# Refining an antibody Fv against a DUF982 protein

The target is a DUF982 domain-containing protein from the Rhizobium/Agrobacterium group, possibly a single domain of it. All structures and binding effects described here come from computation, not experiment.

Target sequence: MHPNEIPKPTEIEWQPVMVTFPDGRVHKICGPLEAFEVLSCEPEDKLYLNAKLCCRLAMERKMSADKARLAFIAATLERMLKVV

Starting Fv: VH: QVQLQQSDAELVKPGASVKISCKASGYTFEFQLMHWVKQKPEQGLEWIGYIAPQYGYTKYNEKFKGKATLTADKSSSTAYMQLNSLTSEDSAVYFCKMEMRDYWGQGTTLTVSS VL: DIVMTQSQKFMSTSLGNRVSVTCKASQNAFRLVAWFQQKPGQSPKTLIYSASTRYSGVPDRFTGSGSGTDFTLTINNVQSEDLAEYFCQQDLSSSLTFGGGTKLEIK

The two are predicted to dock like this:
Amino acid sequence: MHPNEIPKPTEIEWQPVMVTFPDGRVHKICGPLEAFEVLSCEPEDKLYLNAKLCCRLAMERKMSADKARLAFIAATLERMLKVV
Amino acid sequence: QVQLQQSDAELVKPGASVKISCKASGYTFEFQLMHWVKQKPEQGLEWIGYIAPQYGYTKYNEKFKGKATLTADKSSSTAYMQLNSLTSEDSAVYFCKMEMRDYWGQGTTLTVSS
Amino acid sequence: DIVMTQSQKFMSTSLGNRVSVTCKASQNAFRLVAWFQQKPGQSPKTLIYSASTRYSGVPDRFTGSGSGTDFTLTINNVQSEDLAEYFCQQDLSSSLTFGGGTKLEIK
């Protein structure tokens, strides 16, 4: 990142999270935008909805990227793409 | 299914205030943004602001700061928008809209008339 | 703010024809664009989200395409009930912005 540049909402990054879907595909998720897009393609439940909200709030800079990352991890670990 | 039920139409005088409600039926109320949108006849849609009920965060379109106040009650799954110091320019249909599911309320018509 | 522009305010067509409504974003919106239909006196109804995913209950004749800055809603085999105004919306920013709308008239 350039010394005098604040990242745009779409450029916010976190320590990468590796997500394996039931079809065997692996995604490397590096920030809240990518996480939001992945969650938008999945069945909705409370953990997924909260993770989407946290990613949205991180992009709005109302929540830290670290907190959003933890919410995303919780959603992916609990679900691992199981559907109710 | 999630449904959004808004309060009834309002006819008010200039200078008054109104509080429009939007009740969500469903378990997802607190885990998303609830948006409010204004539509005047023959005009497009104009975003007013949102509230995130889970965390109490709000954001407003600068045009509506001071005009609109957004609140929510998680226990009743109801979002509220208060509009102050009403003028004829505030006459419009106001919608609530859930972000994650893109559900729209049925609209609340506000008529400001002397 | 992300400005969404629908360059055509009005469009006219005949039953059975194919029409395309276009929308341009002022910056990369990725695939985070939705399309709504609004009939006179009614609230908007979602047709398409994530650029190309049809909402539940939406007829197959409605298709969405595009990514980045250029997005298209295509209506195949236009029916009389498709008389409405069509809006795009960006979903990238929670400060929502909408296209100005395109009114579809059916001859």
């Amino acid at each position: 990142m350039h010394p005098n540049e604040i990242p745009k909402p779409t450029e916010i990054e976190w320590q990468p999270v590796m997500v394996t879907f039931p079809d065997g595909r692996v995604h490397k998720i590096c920030g809240p935008l990518e996480a939001f897009e992945v969650l938008s393609c999945e069945p909705e439940d409370k953990l997924y909805l909260n993770a989407k909200l946290c990613c949205r709030l991180a992009m709005e800079r109302k929540m830290s990227a670290d907190k959003a990352r933890l919410a995303f991890i919780a959603a992916t670990l609990e679900r691992m793409l199981k559907v109710v | 299914q999630v449904q959004l039920q808004q309060s009834d139409a309002e006819l008010v005088k200039p200078g008054a205030s109104v509080k429009i409600s939007c009740k969500a039926s469903g378990y997802t109320f607190e885990f998303q943004l609830m948006h409010w949108v204004k539509q005047k006849p023959e005009q497009g849609l104009e975003w007013i602001g949102y509230i995130a009920p889970q965390y109490g965060y709000t954001k407003y379109n600068e045009k509506f700061k001071g005009k609109a106040t957004l609140t929510a009650d998680k226990s009743s799954s109801t979002a509220y928008m208060q509009l102050n110091s009403l003028t004829s320019e505030d006459s419009a249909v106001y919608f609530c809209k859930m972000e994650m599911r893109d559900y729209w309320g049925q609209g609340t018509t506000l008529t400001v008339s002397s | 703010d992300i400005v969404m522009t629908q360059s055509q305010k009005f469009m006219s067509t005949s039953l059975g024809n194919r029409v395309s409504v276009t929308c341009k974003a002022s910056q990369n919106a990725f695939r985070l664009v939705a399309w709504f239909q609004q009939k006179p006196g009614q609230s908007p109804k979602t047709l398409i989200y994530s650029a190309s995913t049809r909402y539940s209950g939406v007829p197959d004749r409605f298709t969405g395409s595009g990514s980045g800055t250029d997005f298209t809603l295509t209506i195949n085999n236009v029916q009389s009930e498709d008389l409405a105004e069509y809006f795009c919306q960006q979903d990238l920013s929670s400060s929502l912005t909408f296209g100005g709308g395109t009114k579809l008239e059916i001859k």

HC and LC denote the antibody's heavy and light chains, each numbered sequentially.

The starting design sits along the target helix that runs from K46 to E60. CDR-H1 covers target K46, L49, N50 and L53, while CDR-H2 reaches target L57 and the loop residues K62 and M63. HC K59, E99 and R101 form salt bridges with target E60, R56 and E44, respectively. The LC lies against target T10, L33 and F36 and hydrogen-bonds to target R56 and E60. Each variant is built on, and compared with, the current lead, initially this design.

## 1. HC F31L + LC D91G

This variant is predicted to bind better and becomes the current lead. In CDR-H1, the phenylalanine touches target K46, L49 and N50, whereas the smaller leucine keeps only K46. LC position 91 hydrogen-bonds to target R56 through its backbone, so glycine preserves that bond.

HC R101 settles against target E44 and LC L32 against target E37, although HC Y55 loses its hydrogen bond to target N50. Removing the aspartate may spare the cost of burying a charge, but neither substitution can be credited alone.

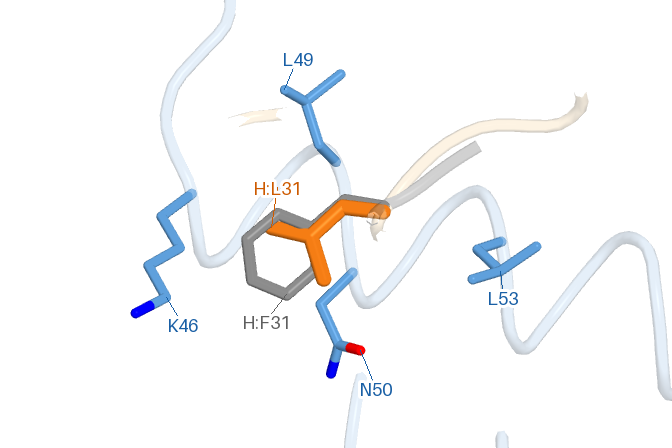
HC F31L beside target K46, L49, N50 and L53, with the old side chain gray, the new one orange and target residues blue. Dashes in these pictures mark polar contacts in a single prediction; the text follows the consensus of the predictions, so the two can differ.

## 2. HC Y55M + LC L32E

Predicted affinity falls with this pair. HC M55 retains the tyrosine's contacts with target L53 and L57 but loses M63, and HC T58 gives up its backbone hydrogen bond to target K62. LC E32 still meets target F36 and E37, but now places a negative charge next to E37. That repulsion is a plausible contributor.

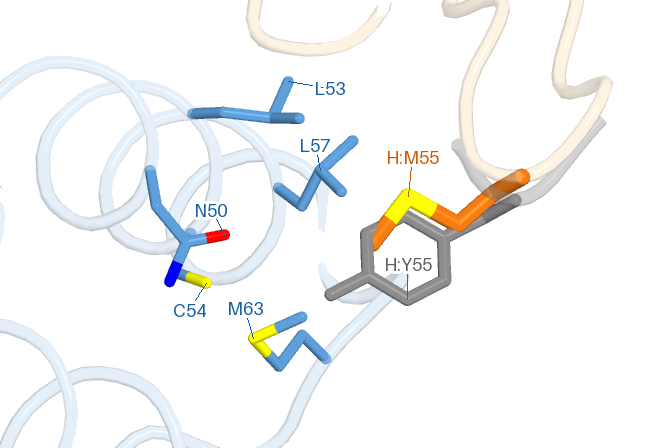
HC Y55M near target N50, L53, C54, L57 and M63.

## 3. HC Y50K + HC Y55W

These CDR-H2 substitutions are computed to be strongly unfavorable. HC Y50 only grazes target L57, E60 and K62, while lysine makes a salt bridge with E60. HC W55 keeps the tyrosine's partners, target L53, L57 and M63.

Nearby, however, HC Y57 loses target L57 and HC T58 loses its bond to target K62. The bulkier ring may displace the loop, or the lysine may sit poorly near HC K59, which already pairs with target E60.

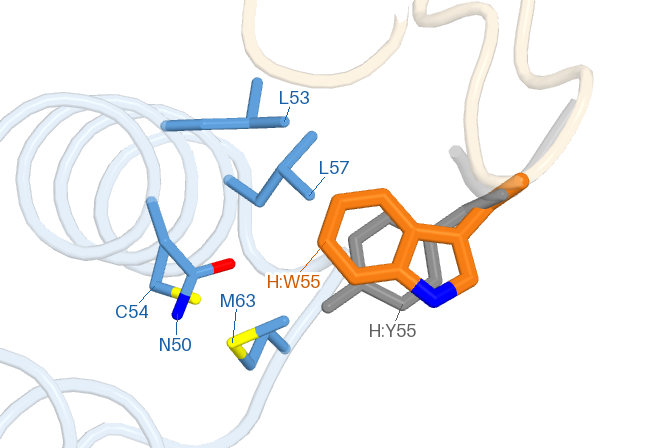
HC Y55W among target N50, L53, C54, L57 and M63.

## 4. LC F30Y + LC L92H

The variant is predicted to bind worse. LC Y30 rests on target L33 just as the phenylalanine does. In CDR-L3, H92 keeps the contact with target L33 and the backbone bond to R56, but loses T10. Both side chains become more polar without gaining a hydrogen bond, which may be a poor trade beside a leucine.

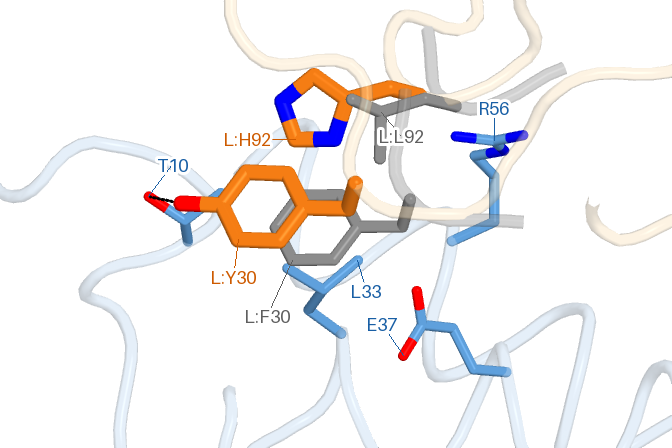
LC L92H and LC F30Y with target T10, L33, E37 and R56.

## 5. HC E99Y + LC S94Y

Together, these tyrosines are predicted to destabilize the complex severely. In the current lead, HC E99 forms a salt bridge with target R56, while LC S94 lies against that arginine and hydrogen-bonds to target E60. The variant cannot be placed reliably, so its contacts are unknown. Lost charge pairing and crowding around R56 are both possible causes.

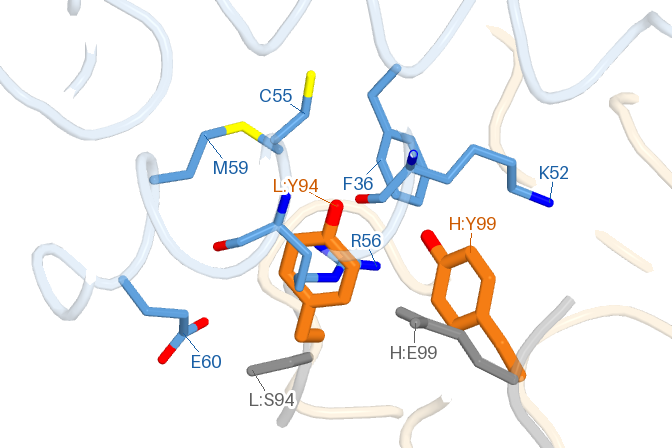
LC S94Y and HC E99Y, laid onto the earlier design's pose, with target F36, K52, C55, R56, M59 and E60.

## 6. HC E30T + HC Q32N

Predicted affinity rises, and both substitutions carry forward into the current lead. HC position 30 only brushes target L53, before and after. Shortening Q32 to asparagine gives up its contact with target L49, but neighboring HC L31 now reaches target L49 and N50. HC T58 loses its bond to target K62.

The smaller residues may let CDR-H1 seat its leucine better, so the benefit could be indirect.

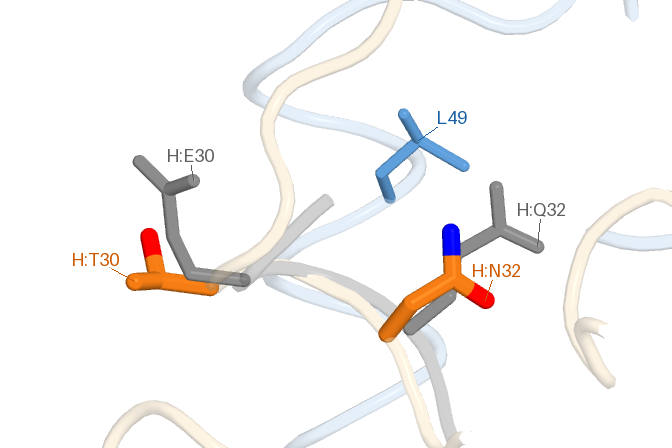
HC Q32N and HC E30T with target L49.

## 7. LC Y49D + LC G91W

This combination is computed to be unfavorable. The framework residue LC Y49 skims target S40, and aspartate finds no lasting partner. LC W91 keeps the backbone bond to target R56 and adds contact with F36. Meanwhile, LC L32 loses target F36 and E37, and HC L33 loses target R56. The large ring seems to gain its contact at its neighbors' expense.

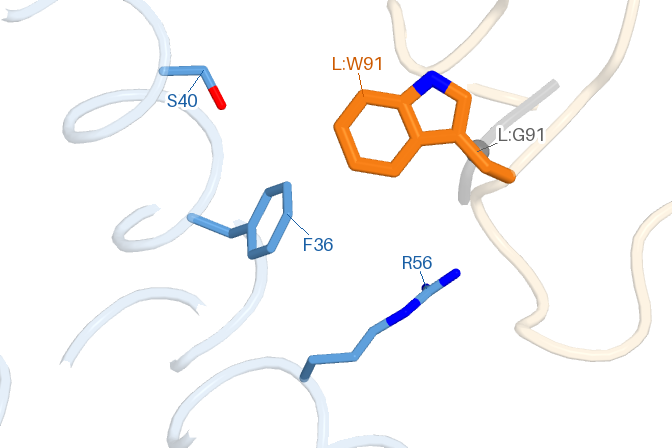
LC G91W beside target F36, S40 and R56.

## 8. HC N32H + LC L92M

The pair is predicted to destabilize the complex. HC H32 reaches target L49, where the asparagine only grazes L53. LC M92 keeps target T10 and the backbone bond to R56 while adding L33, and LC F30 gains target E37. These added contacts do not explain the decline.

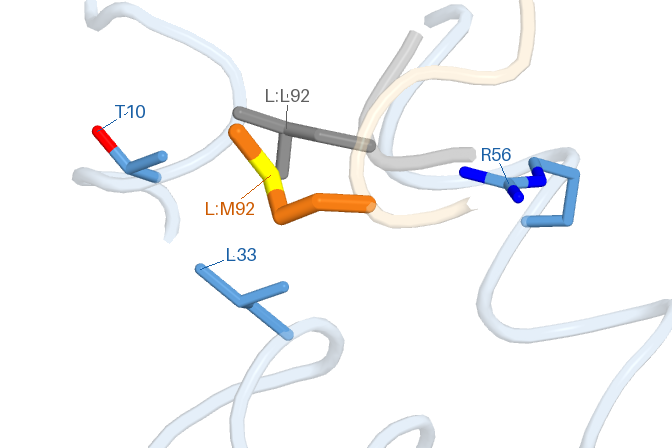
LC L92M near target T10, L33 and R56.

## 9. HC L33R + LC L92K

Predicted affinity falls sharply. In the current lead, HC L33 lies against target L53 and R56, while LC L92 touches target T10 and bonds to R56 through its backbone. No dependable binding geometry emerges for the variant. Putting positive charges near a target arginine, in place of nonpolar side chains, is a likely problem.

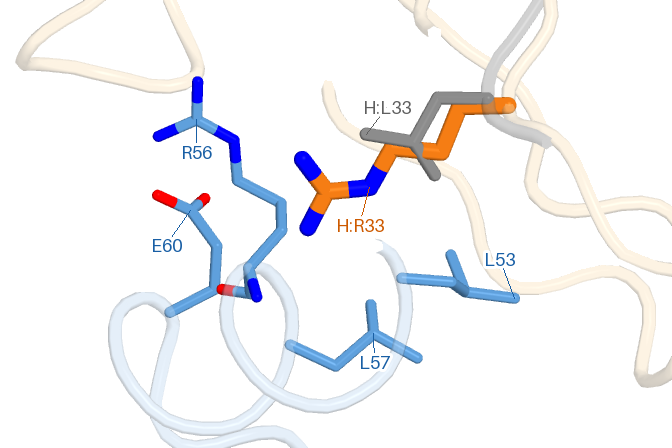
HC L33R, laid onto the earlier design's pose, with target L53, R56, L57 and E60.

## 10. HC N32H + HC E99R

This variant is predicted to bind far worse, and its placement is uncertain. HC N32 has little direct contact to lose, but E99R replaces the salt-bridge partner of target R56 with a like charge. N32H also appears in variant 8, with a milder decline, so the charge reversal is the stronger suspect.

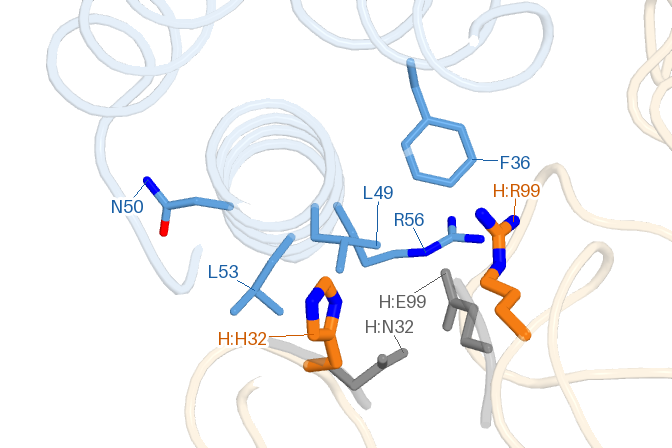
HC E99R and HC N32H, laid onto the earlier design's pose, with target F36, L49, N50, L53 and R56.

## 11. HC M100S + LC F30R

These substitutions are predicted to stabilize the complex, and the variant becomes the current lead. In CDR-H3, M100 spans target F36, L49, K52 and L53 and bonds to K52 through its backbone. Serine gives up that packing but still hydrogen-bonds to K52. In CDR-L1, R30 loses target T10, keeps L33 and forms a salt bridge with E37.

HC Y50 also gains contact with target E60, and LC S50 bonds to the backbone of target S40. Arginine plausibly suits its site because its aliphatic stem can lie against the leucine while its tip meets the glutamate, though its share of the gain is not isolated.

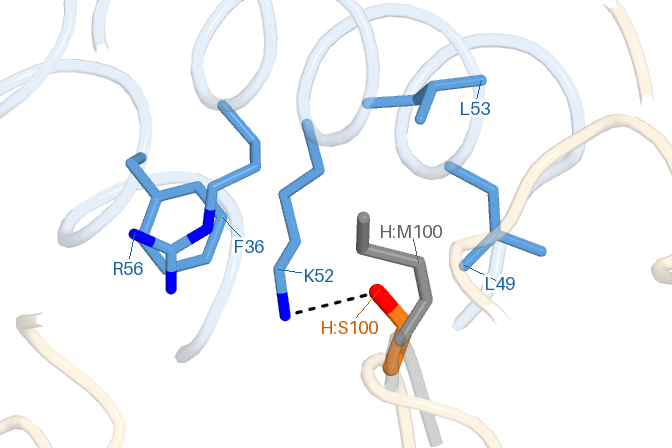
HC M100S with target F36, L49, K52, L53 and R56.

## 12. HC Y27W + HC Y55F

Predicted affinity is essentially unchanged, so the current lead stays. HC W27 trades the tyrosine's hydrogen bond to target E44 for broader contact, adding D45 and L49 to K46. HC F55 touches target L57 and M63 just as tyrosine does. Its hydroxyl therefore looks dispensable, unless the two substitutions offset each other.

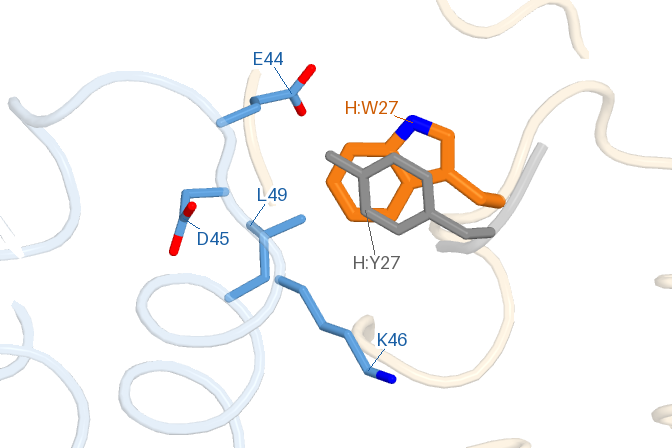
HC Y27W beside target E44, D45, K46 and L49.

## 13. HC Y57I + LC R30F

The variant is computed to be highly unfavorable. HC I57 still touches target L57 and K62 but loses the tyrosine's hydrogen bond to the K62 backbone. Restoring LC F30 recovers target T10 and forfeits the salt bridge with E37. The HC Y50 and LC S50 contacts gained in variant 11 also disappear. The lost polar interactions probably outweigh the recovered packing.

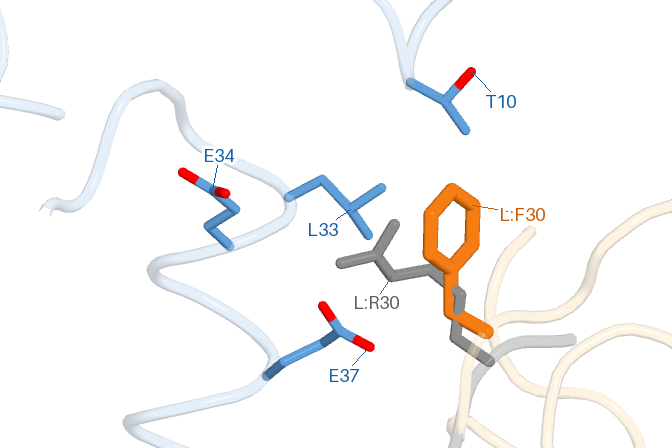
LC R30F near target T10, L33, E34 and E37.

## 14. HC Y55F + HC E99Y

This pair is predicted to bind much worse and yields no trustworthy pose. In the current lead, HC Y55 covers target L57 and M63, and HC E99 pairs with target R56. Because Y55F appears tolerated in variant 12, loss of the glutamate is the likelier cause, consistent with variants 5 and 10.

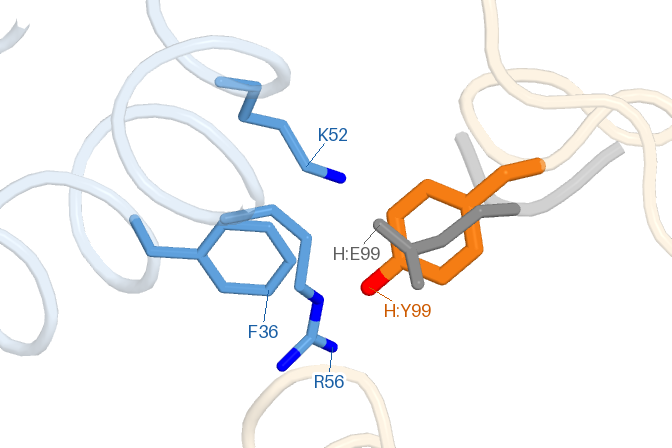
HC E99Y, laid onto the earlier design's pose, with target F36, K52 and R56.

## 15. HC S100W + HC R101K

Predicted affinity falls with these CDR-H3 substitutions. HC W100 lies against target E44, L49 and K52 but lacks the serine's hydrogen bond to K52. HC K101 keeps its bond to the target E42 backbone and its contact with E44, yet loses the salt bridge. The added bulk apparently does not repay those polar losses.

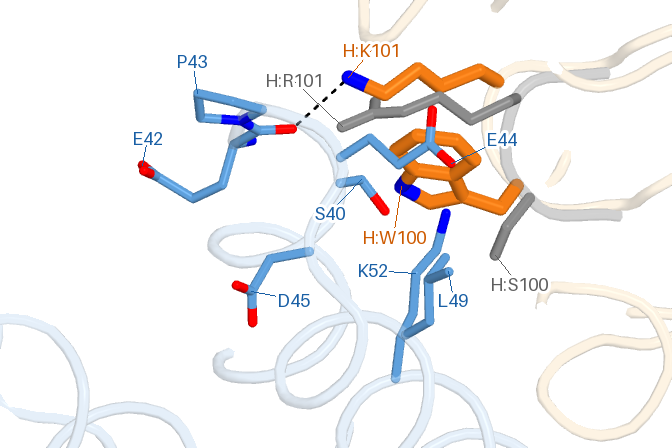
HC S100W and HC R101K with target S40, E42, P43, E44, D45, L49 and K52.

## The resulting design

The best design overall is variant 11, carrying HC E30T + F31L + Q32N + M100S and LC F30R + D91G. It is predicted to bind far better than the start, with a confidently modelled interface.

Final Fv: VH: QVQLQQSDAELVKPGASVKISCKASGYTFTLNLMHWVKQKPEQGLEWIGYIAPQYGYTKYNEKFKGKATLTADKSSSTAYMQLNSLTSEDSAVYFCKMESRDYWGQGTTLTVSS VL: DIVMTQSQKFMSTSLGNRVSVTCKASQNARRLVAWFQQKPGQSPKTLIYSASTRYSGVPDRFTGSGSGTDFTLTINNVQSEDLAEYFCQQGLSSSLTFGGGTKLEIK

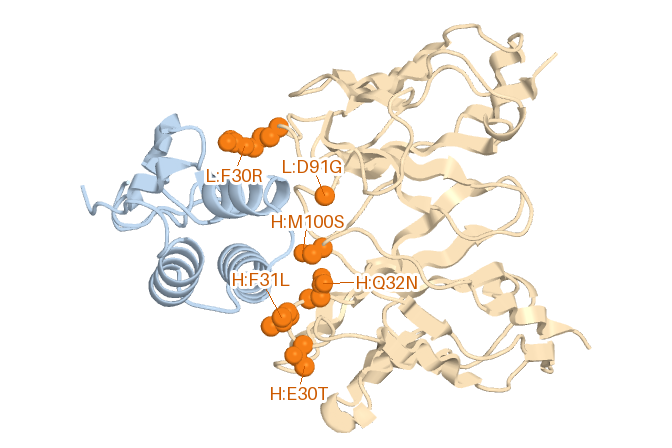
The final complex, with the target pale blue, the binder pale orange and side chains that differ from the start as orange spheres.

## What this target wants from a binder

The predictions favor matched charges around a nonpolar center, with the caveat that every substitution is tested in a pair. The clearest preference is glutamate at HC 99, facing target R56: every variant replacing it fares far worse in the models. Arginines at LC 30 and HC 101 complement target E37 and E44, while HC K59 and LC S94 engage target E60.

Leucines at HC 31, HC 33 and LC 32 cover target L49, L53 and F36, and LC 92 also does best as leucine. Tyrosine or phenylalanine suits HC 55 against target L57 and M63, while tyrosine at HC 57 bonds to the target K62 backbone. Small residues are favored at HC 32, HC 100 and LC 91.

The predictions argue against new positive charge near target R56, negative charge beside target E37, and tryptophan at HC 55, HC 100 or LC 91. Extra contact alone is a poor guide, especially when it costs an existing hydrogen bond or salt bridge.